# Weighing replacements in a minibinder against a CHAP domain

The target is a CHAP domain-containing protein from Thermomonosporaceae.

Target sequence: MSGREDARTVSSETSRSAGAPKKERSKPQPEASSSGRPQPDAPEPQASEKTSEQQRRPTAAEAIALARSQVGVAEDAGGETKFQKWYMGTSRAQETLARDGGALSGYGDANWCDMFISWVGERLGFTAGMGADAWTVEHARWFQRNGRWGAEPRPGAIVFYAWSGGKASSDIRHVGMVIKKVDDGTIEAVEGNTGNAVRVRTRSADDVVGYGYPDYRS

Starting binder sequence: MTVEEAREEMRRLLREKHGLSEEEVEGVMELFEEVLKTGGEPETKEAVLETAEFLVEVYRERQQ

The two are predicted to dock like this:
């Protein structure tokens, strides 16, 4: 296990109320390549039932409903949630650990906004369309490499924020799932690690770097 | 809260806060059951409230 120098900072993470990743996101890691490469093309039994799984891709409404059902889930006294505990056991955590350096145990204390988004996708059987990563910068780059990135909010889109005024992917510090466009300058999103919990927030479009568009069923 | 408590709270909100008919309540409950199947069990009444507000909007949009 080479190298998880600082699990929490491996991703450029986002804090609860907007945290920024630590330096260690120097993860070498720009391997902007899609996560694990291929997209999870892990083999497995599930792959062999592809027809049923294709028909079960979620709609955006289903993803939003699942995310909103988690509102109020908050960190315990040790700063952990079920999302960090789940993420540590994923194959993506292993993949990102080897590239970014650090130890798996560090994900238990890491910022978890993107672990929450990744959890939603996994619970829907939809990691291939939602992506998975604790590091918001790499998750955004994954949408970009897959041709699913843009500037318009849509229900269910994954929104990526920067607080610095910068609009480069490397400036991203936080992530959420769009519930709706409120008006030309404002969106509503459900977010993890916001105030140490899952919360709905109204956010200014000025803070948005861009949106990833999961391949939802229409 | 338990899943059954969440179902009962959802039904209560749909009737009392959203004023839905029993047919409408059952339509929204179908959407809620899909959330439960994916592990989206609300842990608090606040989460049930958030979920109800959204699912009622989804239901009404599909009825237009």
């Amino acid at each position: 296990m080479s190298g998880r120098e600082d699990a929490r900072t491996v991703s450029s993470e986002t804090s609860r109320s907007a945290g920024a990743p630590k330096k260690e996101r120097s993860k070498p890691q720009p391997e902007a390549s899609s996560s694990g490469r291929p997209q999870p093309d892990a083999p497995e039994p599930q792959a062999s039932e592809k027809t049923s799984e294709q028909q079960r891709r979620p709609t955006a409404a289903e993803a939003i409903a699942l995310a909103r059902s988690q509102v109020g889930v908050a960190e315990d006294a040790g700063g952990e949630t079920k999302f960090q505990k789940w993420y540590m056991g994923t194959s993506r955590a292993q993949e990102t650990l080897a590239r970014d350096g650090g130890a798996l145990s560090g994900y238990g204390d890491a910022n978890w906004c993107d672990m929450f988004i990744s959890w939603v996708g996994e619970r829907l059987g939809f990691t291939a369309g939602m992506g998975a990563d604790a590091w918001t910068v790499e998750h955004a780059r994954w949408f970009q490499r897959n041709g699913r990135w843009g500037a318009e909010p849509r229900p269910g889109a994954i929104v990526f924020y920067a607080w610095s005024g910068g609009k480069a992917s490397s400036d991203i510090r936080h992530v959420g799932m769009v519930i709706k466009k409120v008006d030309d300058g404002t969106i509503e999103a459900v977010e993890g690690n916001t105030g140490n919990a899952v919360r709905v927030r109204t956010r200014s479009a000025d803070d948005v770097v861009g949106y990833g568009y999961p391949d939802y069923r229409s | 809260m338990t899943v059954e408590e969440a179902r009962e709270e959802m039904r209560r909100l749909l009737r009392e806060k959203h004023g839905l008919s029993e047919e409408e309540v059952e339509g929204v409950m179908e959407l809620f059951e899909e959330v439960l199947k994916t592990g989206g069990e609300p842990e608090t009444k606040e989460a049930v409230l958030e979920t109800a507000e959204f699912l009622v909007e989804v239901y009404r949009e599909r009825q237009q």

Every structure and outcome here comes from a model's prediction, and none from an experiment.

## Trial 1: G40Y+P42S

Keep or toss G40Y+P42S? Toss; predicted binding is weaker than for the starting design, our first baseline.

In the binder's loop, Gly40 makes a backbone hydrogen bond to target Ser69, which Pro42 grazes. The variant has no reliable pose, so its contacts are unknown. Glycine permits unusual backbone angles and proline restricts them, so replacing both may reshape the loop.

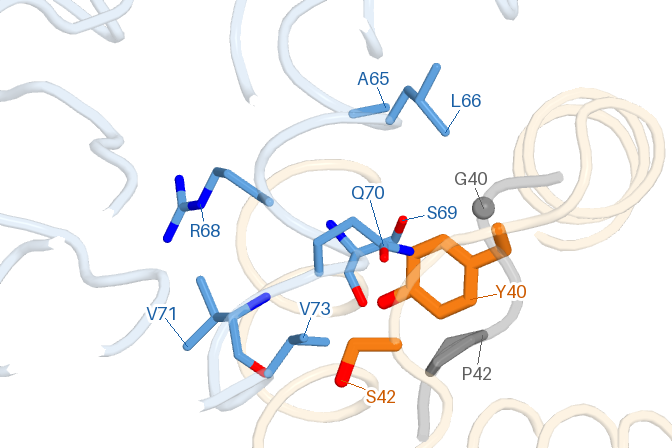
G40Y+P42S is laid onto the baseline pose near target Ser69 and Gln70, with old side chains gray, new ones orange and target residues blue. Throughout, dashed lines are the polar contacts of just the one model drawn; only those that persist from model to model count as bonds in the text.

## Trial 2: E43V+A47N+F54Y

What is the verdict on E43V+A47N+F54Y? Strongly detrimental, by prediction.

Binder Glu43, in the loop, forms a salt bridge with target Lys82 and rests on Val73. In the binder's third helix, Ala47 skims target Arg68, Ser69 and Val71, while Phe54 lies against target Ala61, Ile64, Ala65 and Arg68. Valine removes a charge, asparagine adds bulk, and tyrosine brings a hydroxyl to a largely nonpolar patch. Any could hurt, and no dependable pose emerges to separate them.

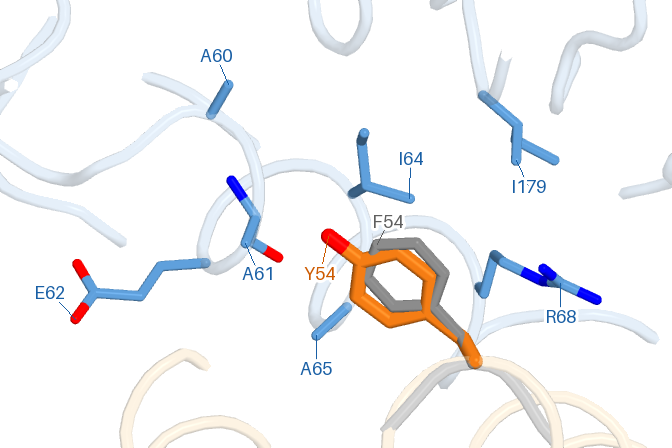
F54Y is overlaid on the baseline pose beside target Ala61, Ile64, Ala65 and Arg68.

## Trial 3: L55F

How does L55F affect binding strength? Predicted strength decreases.

Leu55, in the binder's third helix, only brushes target Ala65. A larger ring might crowd that spot or disturb the binder's own packing, but the variant cannot be placed with confidence, and the contacts leave the cause open.

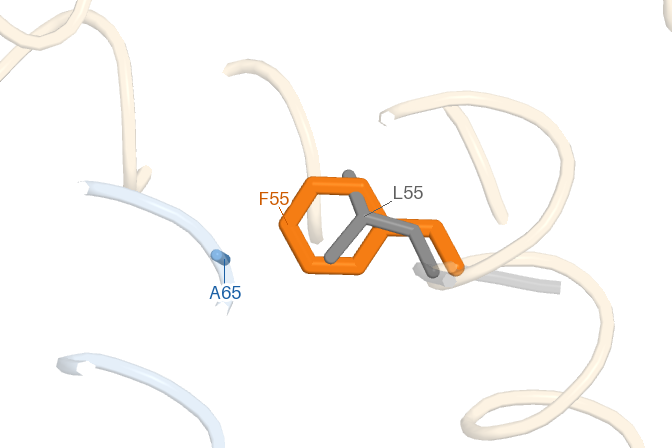
L55F is shown beside target Ala65.

## Trial 4: K37E+E46F+A47G

Does binding rise after K37E+E46F+A47G? No, it is predicted to fall.

Lys37, in the binder's second helix, has only glancing contact with target Arg123. Binder Glu46 leans on target Val71, which binder Ala47 also grazes. The replacements reverse a charge, add an aromatic ring and remove a methyl group. With no trustworthy pose, the loss cannot be assigned to any one of them.

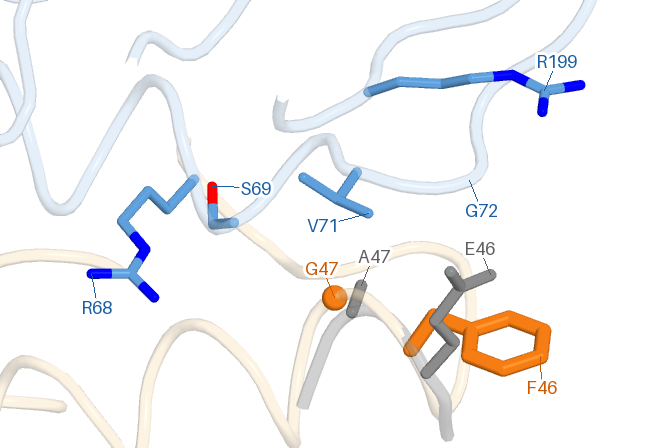
A47G and E46F appear with target Arg68, Ser69, Val71 and Gly72.

## Trial 5: E43D+E46R+F54M

Is E43D+E46R+F54M one to keep or toss? Toss; modelled binding worsens sharply.

The new contacts are uncertain, but the old ones suggest risks. A shorter Asp43 on the binder may struggle to reach target Lys82. Arg46 reverses the binder's charge beside target Val71, and Met54 gives up the flat ring that covers the target helix around Ile64 and Ala65.

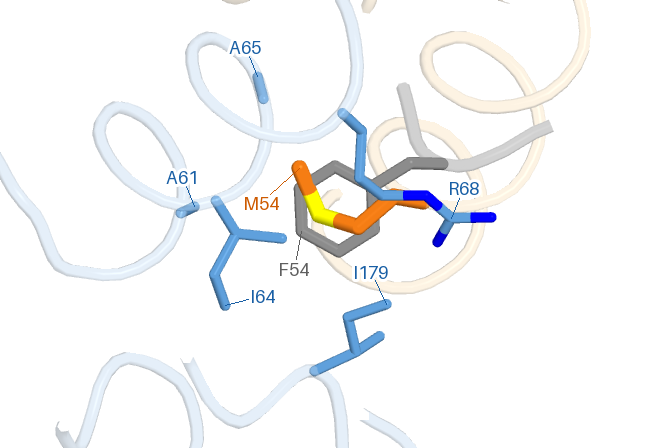
F54M is shown with target Ala61, Ile64, Ala65, Arg68 and Ile179.

## Trial 6: A47Q

What is the verdict on A47Q? Highly detrimental to predicted binding.

Binder Ala47 makes only light contact with target Arg68, Ser69 and Val71, yet changing it alone leaves no convincing pose. It probably sits where the surfaces approach too closely for glutamine to fit. A residue can matter for how little room it takes.

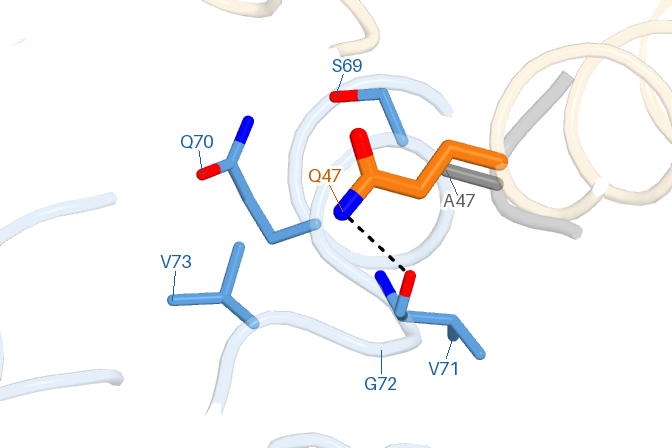
A47Q appears beside target Ser69, Gln70, Val71, Gly72 and Val73.

## Trial 7: G39N+A47E+E53T

What does G39N+A47E+E53T do to binding strength? Computed strength drops steeply.

Gly39, ending the binder's second helix, lightly touches target Leu66, Gln70, Trp119 and Arg123. Glu53, in its third helix, just reaches target Arg68. The variant finds no secure placement. Crowding at binder position 47 would fit the A47Q result, though added bulk at 39 or lost charge at 53 may contribute.

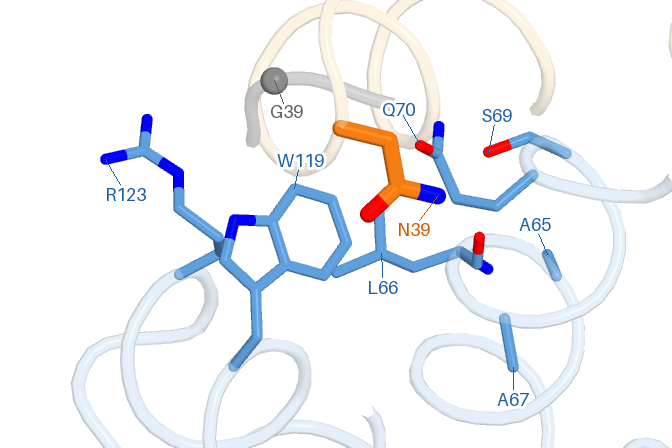
G39N is superimposed on the baseline pose near target Leu66, Gln70, Trp119 and Arg123.

## Trial 8: T38A+T44F

Does binding rise after T38A+T44F? Yes, predicted binding rises greatly, and this variant becomes the baseline.

In the binder's second helix, Ala38 retains threonine's packing on target Leu66 and its backbone hydrogen bond to Arg123, but loses contact with Leu124. In the binder's loop, Thr44 only grazes target Val71, whereas Phe44 lies against target Gly72, whose lack of a side chain can leave room for a ring.

Binder Ala47 also settles onto target Ser69 and Val71, and binder Glu50 onto target Arg68. This suggests a closer overall fit, though neither replacement can take the credit alone.

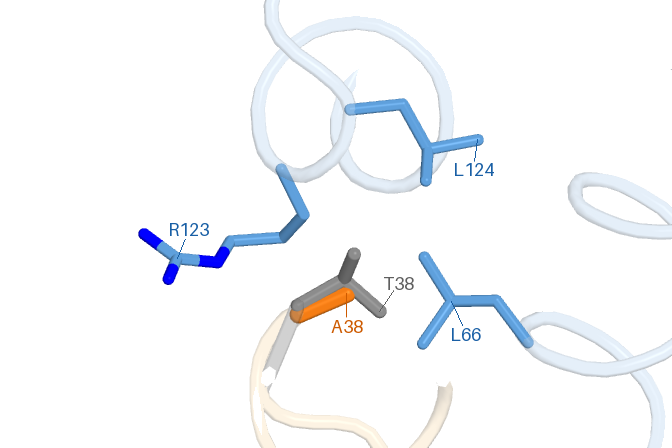
T38A is shown with target Leu66, Arg123 and Leu124.

## Trial 9: E46Q+A47L+E50D

Keep or toss E46Q+A47L+E50D? Toss; binding is expected to be much weaker.

All three baseline residues pack against target Val71, and binder Glu50 also forms a salt bridge with target Arg68. No reliable pose results. Leucine may overfill binder position 47, as glutamine seems to, but neutralizing 46 and shortening 50 could also matter.

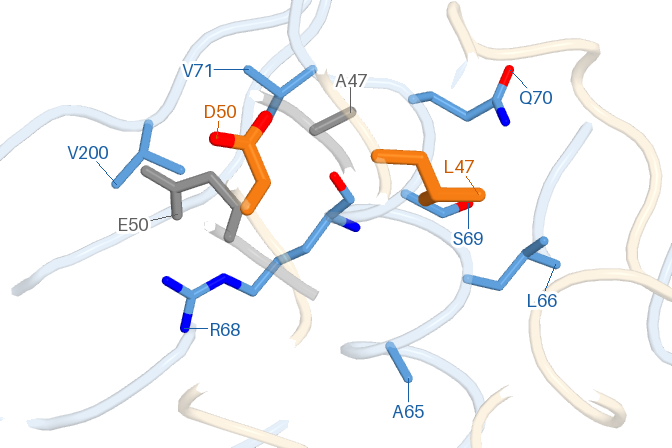
E50D and A47L are laid onto the baseline pose near target Arg68, Ser69 and Val71.

## Trial 10: G40N+E41Y

What is the verdict on G40N+E41Y? The prediction is strongly detrimental.

Binder Gly40 supplies the backbone hydrogen bond to target Ser69, while binder Glu41 only skims Ser69 and Gln70. The variant's placement is unresolved. As in the first trial, the loop may need glycine's flexibility, although neither trial changes Gly40 alone.

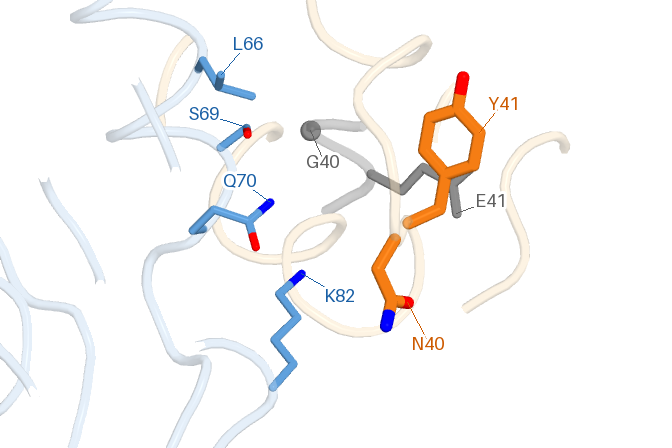
G40N+E41Y is overlaid on the baseline pose with target Leu66, Ser69, Gln70 and Lys82.

## Trial 11: A38Y+E41F+T51L

How does A38Y+E41F+T51L affect binding strength? Predicted strength is about the same, so the baseline stays.

Binder Tyr38 keeps alanine's contacts and adds target Leu124, while Phe41 remains as peripheral as glutamate. In the binder's third helix, Leu51 presses on target Ala65 and Ser69, which Thr51 only brushes.

Elsewhere, target Val73 trades binder Glu43 for Phe44, and binder Glu50 loses its packing on target Arg68. The gains and losses may cancel.

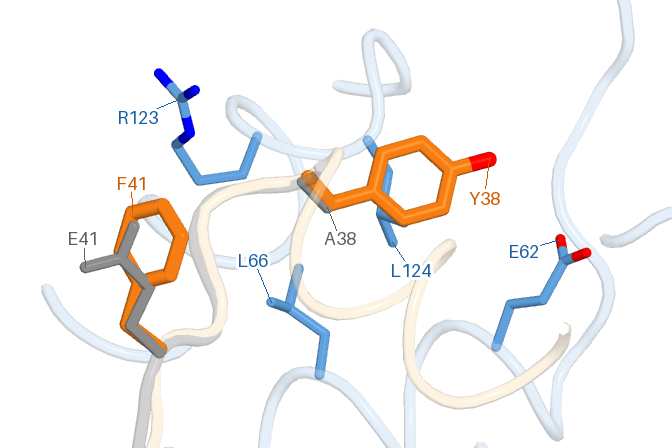
A38Y and E41F appear with target Glu62, Leu66, Arg123 and Leu124.

## Trial 12: E50V

Does binding rise after E50V? Yes, modelled binding rises, and Val50 joins the baseline.

Like glutamate, binder Val50 packs against target Arg68 and Val71. It gives up the salt bridge to Arg68 but gains a backbone hydrogen bond to that residue, and binder Glu53 takes over the bridge. A compact nonpolar side chain plausibly suits Val71 and the hydrocarbon stem of Arg68, while a neighbor pairs with the charge.

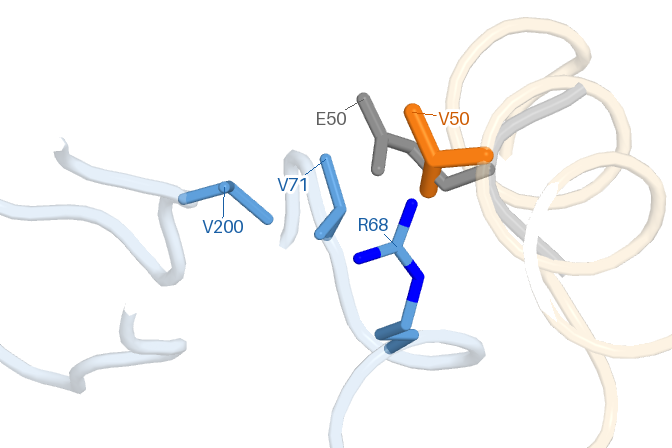
E50V is shown with target Arg68, Val71 and Val200.

## Trial 13: A38Y+V50E+F54Y

Should A38Y+V50E+F54Y be kept or tossed? Tossed; computed binding is far worse.

Binder Tyr38 again reaches target Leu124. Binder Glu50 exchanges the backbone hydrogen bond to target Arg68 for a salt bridge, and Tyr54 lacks a contact with target Ile179 that Phe54 makes in this baseline.

The binder also loses the Gly40 hydrogen bond to target Ser69, the Glu43 bridge to target Lys82 and the Ala47 packing on target Val71. Undoing E50V probably explains part of the drop, and the hydroxyl at 54 may add to it.

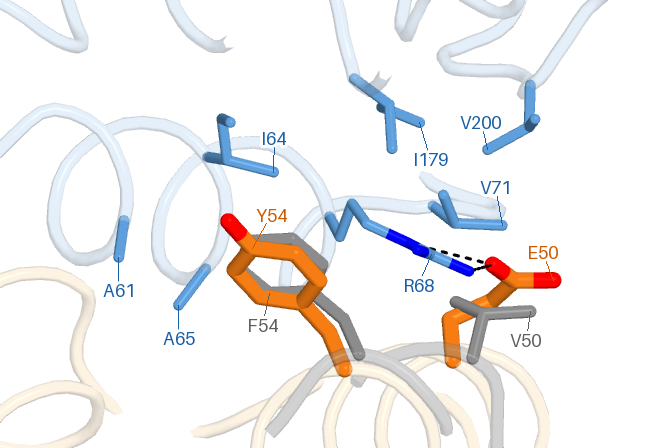
F54Y and V50E appear with target Ile64, Arg68, Val71 and Ile179.

## Trial 14: E41P+F44T+A47G

What is the verdict on E41P+F44T+A47G? Beneficial, by prediction, and all three replacements enter the baseline.

Binder Pro41 has no lasting target contact, where glutamate had faint ones. The restored Thr44 keeps phenylalanine's contact with target Gly72, loses Val73, and hydrogen bonds to the backbone of Val71. Binder Gly47 only grazes target Ser69 and Val71, on which alanine rests. Target Ser69 loses its bond to binder Gly40 but gains packing from Pro42.

Proline may stiffen the loop while glycine allows a close approach. A47G also appears in the weaker variant of trial 4, so its own contribution is unclear.

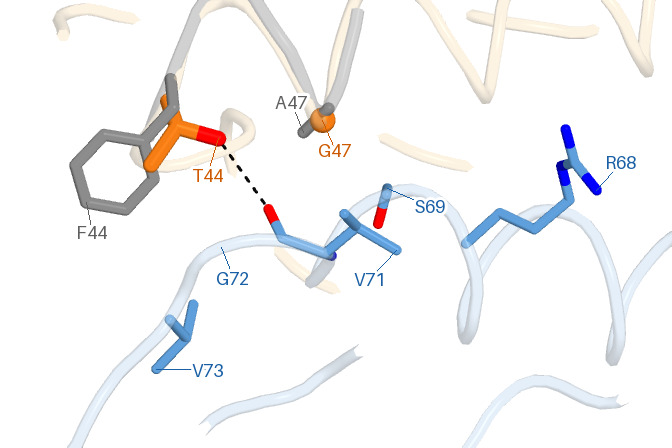
F44T and A47G are shown with target Ser69, Val71, Gly72 and Val73.

## Trial 15: T51N

What does T51N do to binding strength? It lowers the predicted strength.

In this baseline, binder Thr51 hydrogen bonds to the backbone of target Ser69. Asn51 bonds to the backbone of target Ala65 instead and merely packs against Ser69. Threonine's short reach may suit this spot better, since a hydrogen bond's value depends on its geometry.

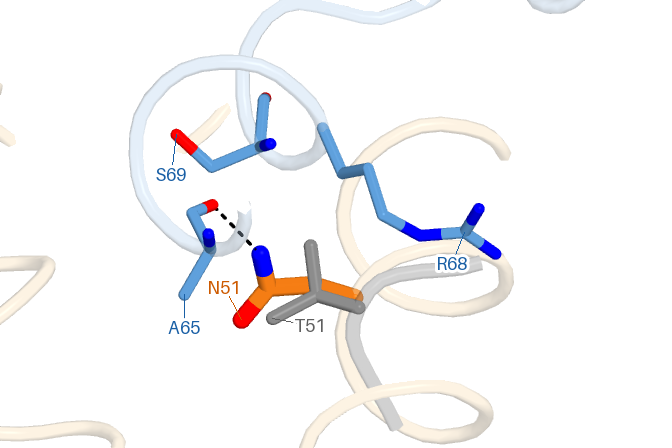
T51N appears beside target Ala65, Arg68 and Ser69.

## Trial 16: V50D+T51Q+V58Y

Does binding rise after V50D+T51Q+V58Y? No, it is predicted to fall a long way.

Without a credible pose, only the old contacts offer clues. Binder Asp50 puts a charge where valine meets target Val71, and Gln51 may be too long to preserve the bond to target Ser69. Farther along the binder's third helix, Tyr58 adds bulk where valine rests on target Ala61.

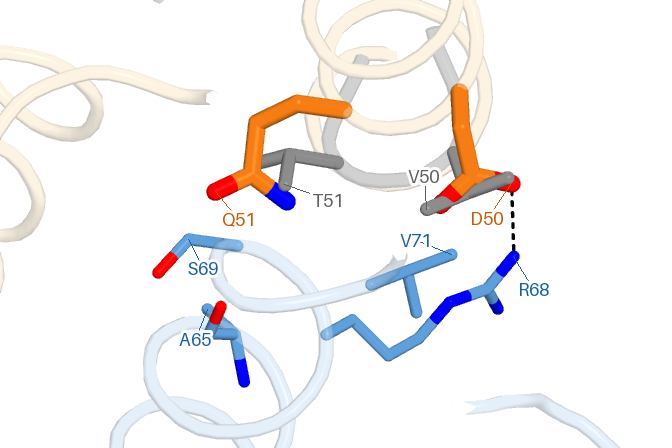
T51Q and V50D are shown with target Ala65, Arg68, Ser69 and Val71.

## T38A+E41P+A47G+E50V and the target's preferences

The best design is that of trial 14, with far better predicted binding than the start and a confidently modelled interface. It carries T38A+E41P+A47G+E50V, with position 44 back to threonine.

Final binder sequence: MTVEEAREEMRRLLREKHGLSEEEVEGVMELFEEVLKAGGPPETKEGVLVTAEFLVEVYRERQQ

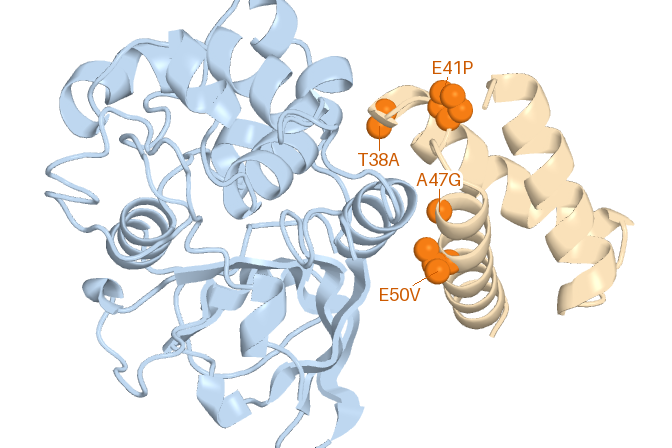
The final complex shows the target in pale blue and the binder in pale orange, with orange spheres marking T38A+E41P+A47G+E50V.

The predictions favor a binder that covers the target's helical stretch from Ala61 to Ser69 with nonpolar side chains. Binder Phe54 lies across Ala61, Ile64, Ala65 and Arg68, supported by binder Val35, Ala38 and Val58. A compact hydrophobic residue at binder position 50 suits target Arg68 and Val71.

Around this patch, they favor short polar side chains, with binder Thr44 and Thr51 bonding to the backbones of target Val71 and Ser69. Acidic binder residues Glu43 and Glu53 pair with target Lys82 and Arg68, respectively. The preferred binder loop has Gly40, Pro41 and Pro42, the last resting on target Ser69.

The predictions argue against anything larger than alanine at binder position 47, asparagine at 51, phenylalanine at 55, and an acid in place of Val50. Replacing Gly40, Glu43 or Phe54 also looks unfavorable, though that evidence comes only from combined replacements.